The target was the DUF1828 domain-containing protein of Companilactobacillus mishanensis.

Target sequence: MDEPEYLVFPFEIKDFGKIKMRLIRNKGMVTLSDEGKVQMYVKNNDISQSVISHFLEKYKVKQHGKELFVIVPENELKMAKDRLLQAILGILVN

Starting nanobody, numbered sequentially rather than by an antibody scheme: QVQLQESGGGLVQAGDSLRLSCAASGRTFSISAMGWFRQAPGKEREFVAASSDDTYYLDSVKGRFTISRNNAKNTVYLQMNSLKPEDTAVYYCVAFPRSGDSGGLPLKGGLYWGQGTQVTVSS

Predicted starting complex, target first:
């Protein structure tokens, strides 16, 4: 079986850990996902869902259940990486 | 403990440039990356830029702002060109802790924070 592919950032955030994004490639599209880690952190901290919604809308990040993700054409991977990172960082610090 | 000292803020006109500096001291081996957040009046803090092995930018500042660092001095710089009134904010230097290090507390939002430096861009 193929191992999951991850983008791992050198950013460490206390009580959250490193920011990691699961990368899934499918027929010229890529998905970057937090695998629900942000919402788990939010549940254990005083971060309102309105703050989360604000940053998801601002950076065009989708949500399904607890999972935060972006889906883009493969040639937009750098942009998608930056958008998801910005959303995660915005949510965690507010 | 990690201490962050910012400098370089001020009042400028639209189109001008400013260069922010932030020096880290204390337990600097506990830092994995350095960067900047900003907060405009009445708004949430937002990520601006970070420098590690790579650089990361807020979309609206790409091409105008450049982050760089001097690792020997544990100092990060933010060169801000073509400033706009919407860039008006308090700019906070931040440091990202390294895994497994307590790094000197307190941490706000899991990061080390400077005191902030005001940047005001008039039209």
């Amino acid at each position: 079986m193929d191992e999951p592919e991850y983008l791992v950032f050198p950013f460490e955030i206390k009580d959250f850990g490193k920011i990691k994004m699961r990368l899934i490639r499918n027929k010229g599209m890529v998905t970057l996902s937090d695998e629900g880690k942000v919402q788990m952190y939010v549940k254990n901290n005083d971060i309102s869902q309105s703050v989360i919604s604000h940053f998801l809308e601002k950076y065009k990040v989708k949500q399904h259940g607890k999972e935060l993700f972006v889906i883009v054409p493969e040639n937009e991977l750098k942009m998608a990486k930056d958008r998801l990172l910005q959303a995660i960082l915005g949510i965690l610090v507010n | 403990q990690v201490q962050l000292q910012e400098s370089g803020g001020g009042l400028v006109q639209a189109g001008d440039s400013l260069r922010l500096s932030c020096a880290a001291s204390g337990r600097t081996f506990s830092i994995s990356a350095m960067g900047w957040f900003r907060q405009a009046p009445g708004k949430e803090r937002e990520f601006v830029a970070a420098s590690s092995d790579d650089t990361y930018y807020l979309d609206s500042v790409k091409g105008r702002f450049t982050i760089s660092r001097n690792n020997a001095k544990n100092t990060v710089y933010l060169q801000m060109n073509s400033l706009k009134p919407e860039d008006t904010a308090v700019y906070y230097c931040v440091a990202f802790p390294r895994s497994g290090d307590s790094g000197g507390l307190p941490l706000k939002g899991g990061l080390y924070w400077g005191q902030g430096t005001q940047v005001t861009v008039s039209s």

All structures and changes in binding described here were predicted by computation, and none was measured.

The first substitution, L107S, left predicted binding about as it was. Neither the leucine nor the smaller, polar serine at this position in the binder's CDR3 made steady contact with the target, so the exchange had little to disturb. The starting design remained the baseline.

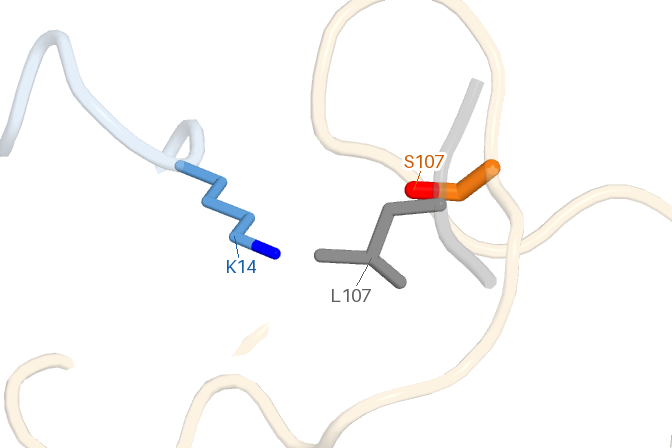
L107S is shown with the target's Lys14, with the old side chain in gray, the new one in orange and the target in blue. In every panel, a dashed line is a polar contact in that particular model; the text counts only contacts that most of the models share.

With F96V+P97R, predicted affinity slipped, and the substitutions were set aside. In CDR3, Phe96 had packed against the target's Phe11, while Pro97 had grazed target residues Glu12, Ile13 and Lys14. The variant could not be placed reliably on the target, so its contacts were unknown. Loss of an aromatic pairing or of proline's backbone restraint could have been responsible.

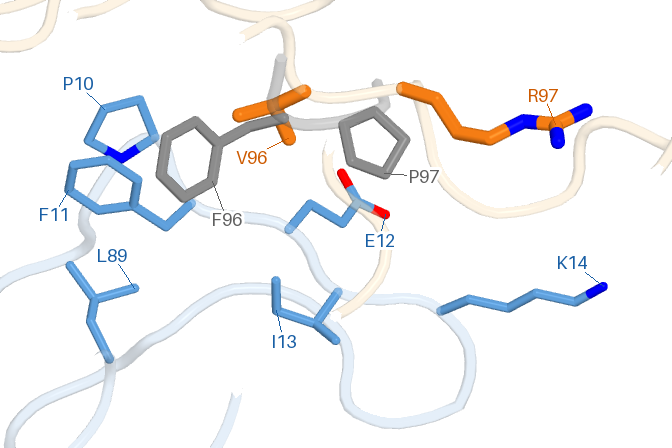
F96V+P97R is shown with target residues Pro10 to Lys14 and Leu89.

The model estimated that A33I+S102W boosted binding. In CDR1, Ala33 had only brushed the target's Phe11, whereas isoleucine packed against both Pro10 and Phe11. In CDR3, Ser102 had just reached the target's Lys14, whereas tryptophan lay along Glu12, Ile13 and Lys14. Both larger side chains thus covered more of the same target loop. This apparently outweighed the loss of binder Phe37's packing on target Leu89 and of a backbone hydrogen bond between binder Gly110 and target Lys14. The gain could not be divided between the substitutions, and both entered the baseline.

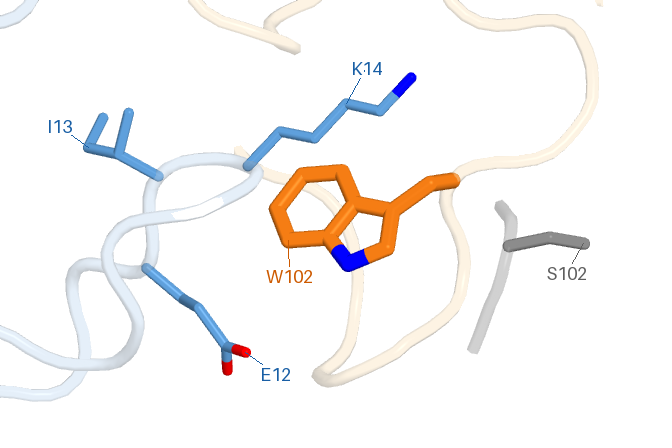
S102W is shown with the target's Glu12, Ile13 and Lys14.

The L58M+L111K variant probably bound much less strongly and was discarded. Leu58 in CDR2 had rested on the target's helical residues Tyr59 and Gln86, and Leu111 in CDR3 on its Val93. No dependable model of the complex emerged. Placing a charge against valine seemed the harsher change, although a contribution from methionine could not be excluded.

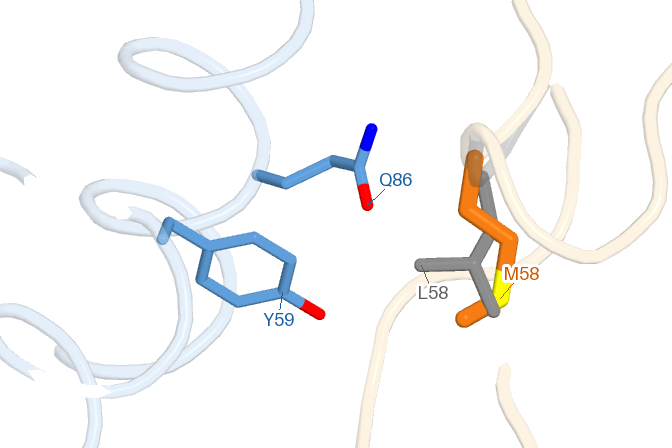
L58M is shown with the target's Tyr59 and Gln86.

L111T alone was predicted to destabilize the complex severely, and the baseline kept its leucine. The binding arrangement was again uncertain. Threonine is shorter and more polar than leucine and may have been unable to maintain the packing on the target's Val93. Together with the preceding variant, this suggested that binder position 111 needed a sizeable nonpolar side chain.

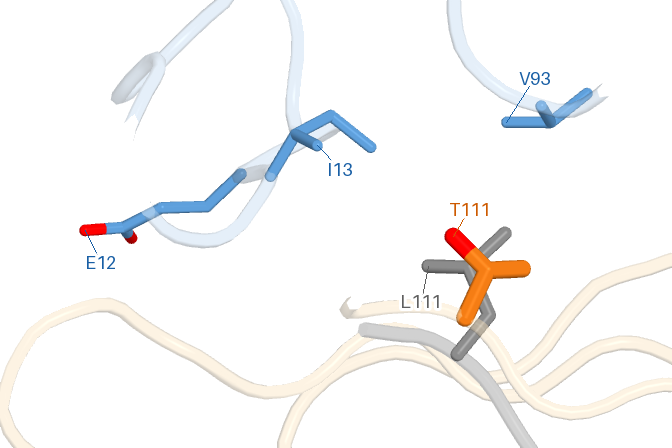
L111T is shown with the target's Glu12, Ile13 and Val93.

With P97V, affinity was expected to fall sharply, so this substitution was also rejected. The binder's Pro97 had no steady target contact in the baseline, and the variant gave no trustworthy pose, so contacts did not explain the result. Proline restricts the backbone and may have held CDR3 in a suitable shape, which would also fit the earlier result with F96V+P97R.

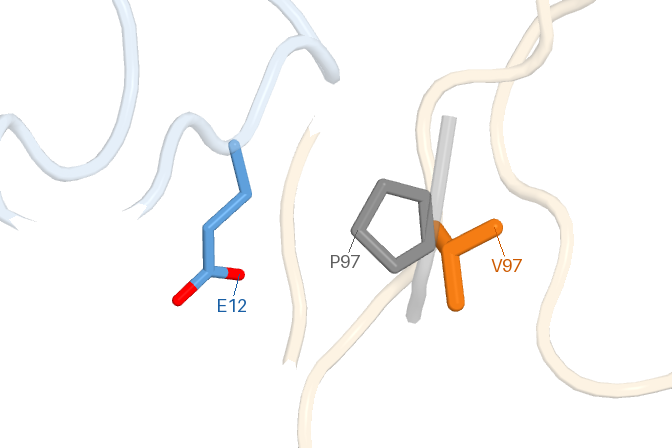
P97V is shown with the target's Glu12.

F29S+S52A+L58A+K108R greatly strengthened predicted binding and became the baseline. Position 29 in CDR1 stayed clear of the target. In CDR2, Ala52 packed on the target's Pro10, which serine had only grazed, while Ala58 gave up leucine's packing on target Tyr59 and Gln86 and merely brushed the latter. Arg108 in CDR3 made a light contact with target Asn94, where lysine had made no lasting one.

Elsewhere, binder Asp59 gained a hydrogen bond to target Gln86, and binder Gly109 formed a backbone hydrogen bond with target Lys14, although binder Glu46 lost its hydrogen bond to target Tyr59. Shortening residue 58 may have let its neighbour approach the helix, but no substitution could be credited individually.

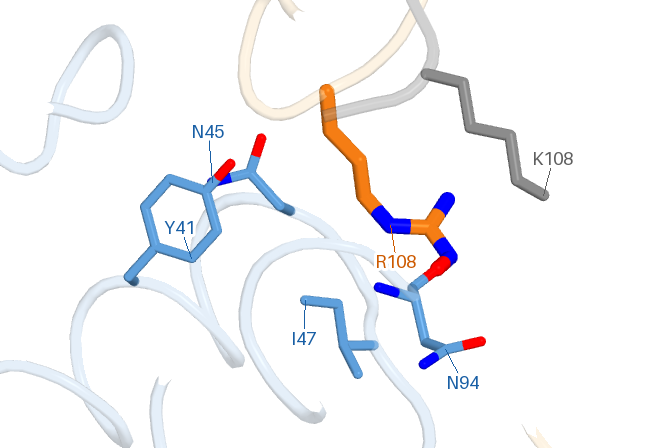
K108R is shown with the target's Tyr41, Asn45, Ile47 and Asn94, with the previous binder superimposed on the new pose.

Under Y56R+A58L+D59L+L111R, modelled affinity dropped steeply, and the baseline was retained. In CDR2, Tyr56 had packed on target Phe9, Pro10, Phe11 and Leu85, Ala58 had brushed Gln86, and Asp59 had hydrogen-bonded to Gln86 despite lying near the like-charged target Asp82. Binder Leu111 had lightly touched target Ile13 and Val93. The variant's position could not be established. Any relief of repulsion was plausibly outweighed by putting arginines against nonpolar surfaces, restoring bulk at position 58 and removing a side chain capable of hydrogen bonding.

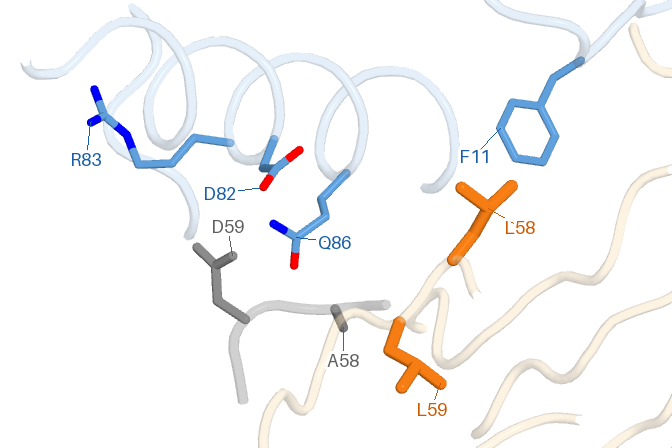
D59L+A58L is shown with the target's Phe11, Asp82, Arg83 and Gln86, with the variant superimposed on the baseline pose.

The model indicated that W102S diminished binding, and tryptophan was kept. Its ring had packed against the target's Glu12 and Lys14, whereas serine made no sustained contact. The backbone bond between binder Gly109 and target Lys14 also disappeared, though binder Phe96 gained packing on target Leu89. This reversion isolated the value of Trp102, whose broad ring probably suited the aliphatic portions of those charged side chains.

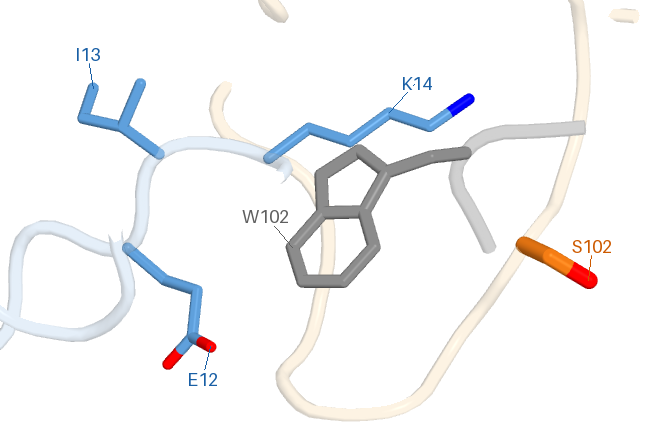
W102S is shown with the target's Glu12, Ile13 and Lys14.

The Y56G variant was likely to bind far more weakly and was not adopted. The binder's tyrosine had bridged the target's Phe9, Pro10 and Phe11 in the loop and Leu85 in the helix, and glycine held none of these. Binder Ser32 gained a hydrogen bond to the Pro10 backbone, and binder Phe47 and Tyr57 made new contacts with target Gln86. However, Asp59 lost a hydrogen bond to Gln86 and Gly109 its bond to Lys14. The new contacts evidently could not replace an aromatic ring seated in a hydrophobic patch.

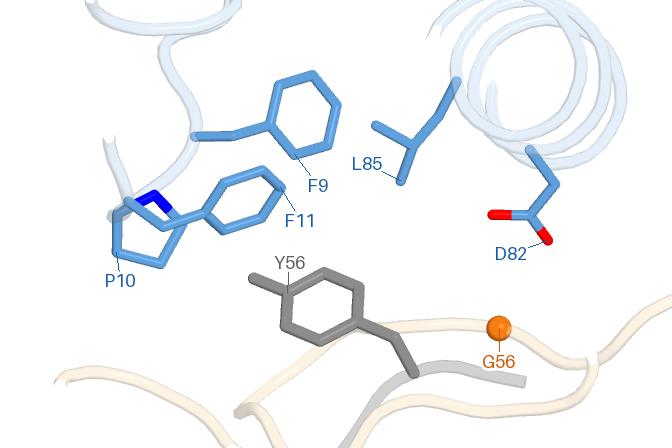
Y56G is shown with the target's Phe9, Pro10, Phe11, Asp82 and Leu85.

A50V+Y56G likewise destabilized the modelled complex considerably and was dropped. Gly56 again lacked the tyrosine's contacts, and Val50 in CDR2, despite its greater size, did not keep alanine's packing on the target's Phe11. Binder Arg108 gained packing on target Val93, but the hydrogen bonds of Asp59 to Gln86 and Gly109 to Lys14 were lost. Since Y56G alone had been so costly, valine's own effect remained unclear.

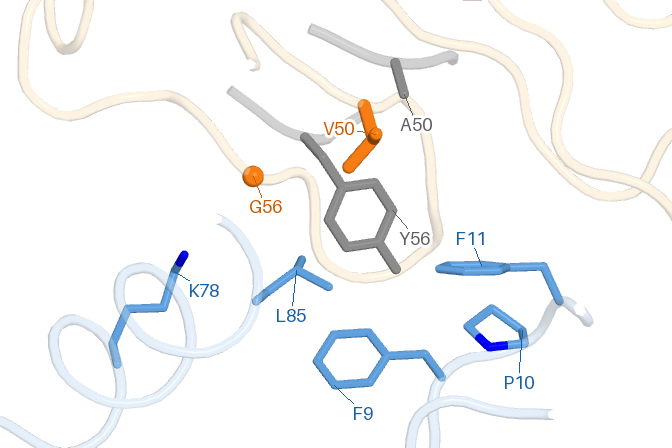
A50V+Y56G is shown with the target's Phe9, Pro10, Phe11, Lys78 and Leu85.

With A52F+F96E+W102Q+R108H, affinity was expected to decrease greatly, leaving the baseline unchanged. Ala52 had packed on the target's Pro10, Phe96 on its Phe11 and Ile13, and Trp102 on its Glu12 and Lys14, while Arg108 had grazed its Asn94. No credible pose was obtained. A glutamate facing hydrophobic residues, the loss of tryptophan and crowding at position 52 were all possible causes.

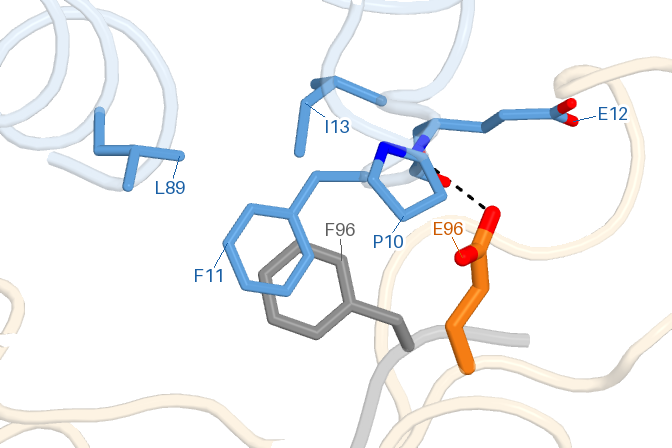
F96E is shown with target residues Pro10 to Ile13 and Leu89.

I33L+W102Q markedly weakened predicted binding and was not carried forward. Leu33 still packed on the target's Pro10 and Phe11, as isoleucine had, but Gln102 gave up tryptophan's packing and only skimmed target Lys14. As with W102S, the Gly109 backbone bond was lost and binder Phe96 met target Leu89. The decline was larger than for W102S, however, and the contacts did not reveal whether leucine or glutamine made the difference.

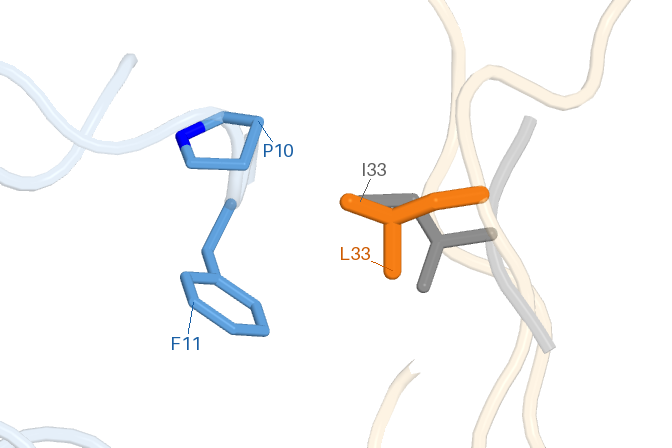
I33L is shown with the target's Pro10 and Phe11.

When S32Y+A52S+W102S+R108K was introduced, computed affinity fell substantially, and the baseline stood. Tyr32 in CDR1 packed on the target's Pro10, where serine had no steady contact, but Ser52 held Pro10 more loosely than alanine had. Ser102 lost tryptophan's contacts, and Lys108 brushed target Val93 in place of arginine's light touch on Asn94. The drop exceeded that of W102S alone, suggesting a further cost among the other substitutions despite the added aromatic contact.

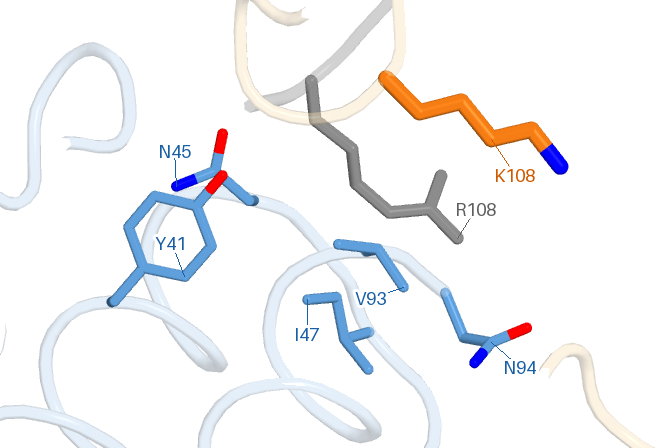
R108K is shown with the target's Tyr41, Asn45, Ile47, Val93 and Asn94.

The model estimated that L107P improved binding, and it joined the baseline. Neither leucine nor proline at this CDR3 position made steady target contact, so direct interactions offered no explanation. Because serine had been neutral here in the starting design, the benefit may have come from proline stiffening the loop rather than from removing leucine.

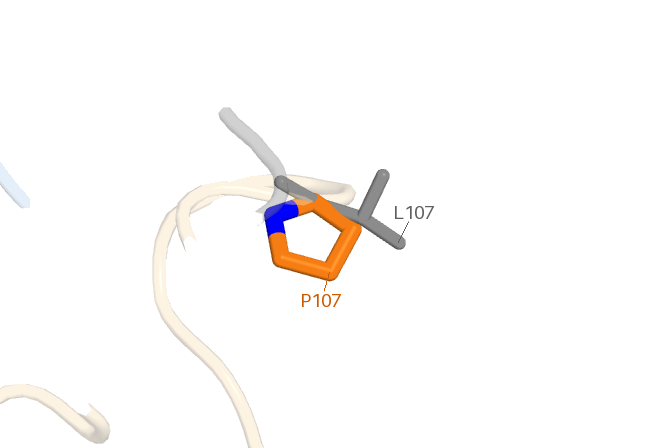
L107P is shown in the binder, with no target residue near enough to be drawn.

The A52F+G109E variant probably bound far less strongly and was rejected. Binder Ala52 now lay in light contact with the target's Pro10, and Gly109 formed the backbone hydrogen bond with its Lys14. The variant could not be positioned with confidence. Phenylalanine may have been too bulky, or glutamate may have disturbed a backbone shape that glycine allowed, but neither was tested alone.

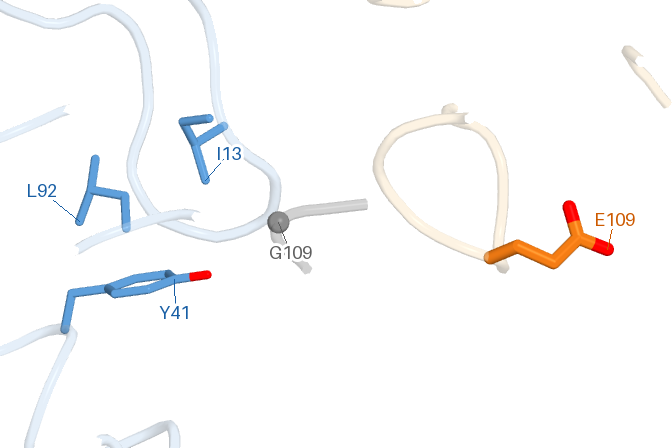
G109E is shown with the target's Ile13, Tyr41 and Leu92, with the variant superimposed on the baseline pose.

The best design overall carried F29S+A33I+S52A+L58A+S102W+L107P+K108R. It had a confidently modelled interface and was predicted to bind far better than the starting nanobody.

Final sequence: QVQLQESGGGLVQAGDSLRLSCAASGRTSSISIMGWFRQAPGKEREFVAASADDTYYADSVKGRFTISRNNAKNTVYLQMNSLKPEDTAVYYCVAFPRSGDWGGLPPRGGLYWGQGTQVTVSS

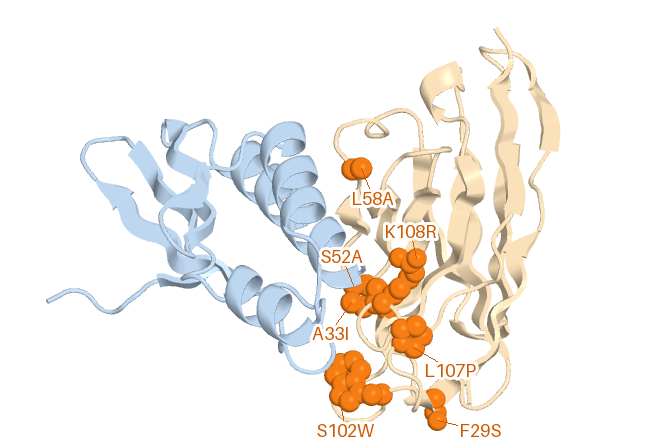
The final complex is shown with the target in pale blue, the binder in pale orange and side chains differing from the start as orange spheres.

The predictions favored a binder that covered the target's loop from Pro10 to Lys14 together with the neighbouring helical surface. The clearest preferences were for tyrosine at binder position 56, spanning loop and helix, tryptophan at 102 along Glu12 to Lys14, and leucine at 111 near Ile13 and Val93. Binder Ile33, Ala50 and Phe96 added nonpolar packing around target Phe11, while framework Phe37, Phe47 and Trp113 covered target Leu89 and Val93. Polar binder residues complemented this packing, with salt bridges from Glu46 to target Lys58 and Lys62 to target Asp82, and hydrogen bonds from Asp59 to Gln86, Ser99 to Glu12 and the Gly109 backbone to Lys14.

Prolines at binder positions 97 and 107 were favored, perhaps for loop shape, as were alanines at 52 and 58, though those were adopted only in combination. The predictions argued against trimming the aromatic anchors, making position 111 polar or replacing Pro97 and, less certainly, against adding bulk at 52 or 109 or setting charges against the target's hydrophobic patches.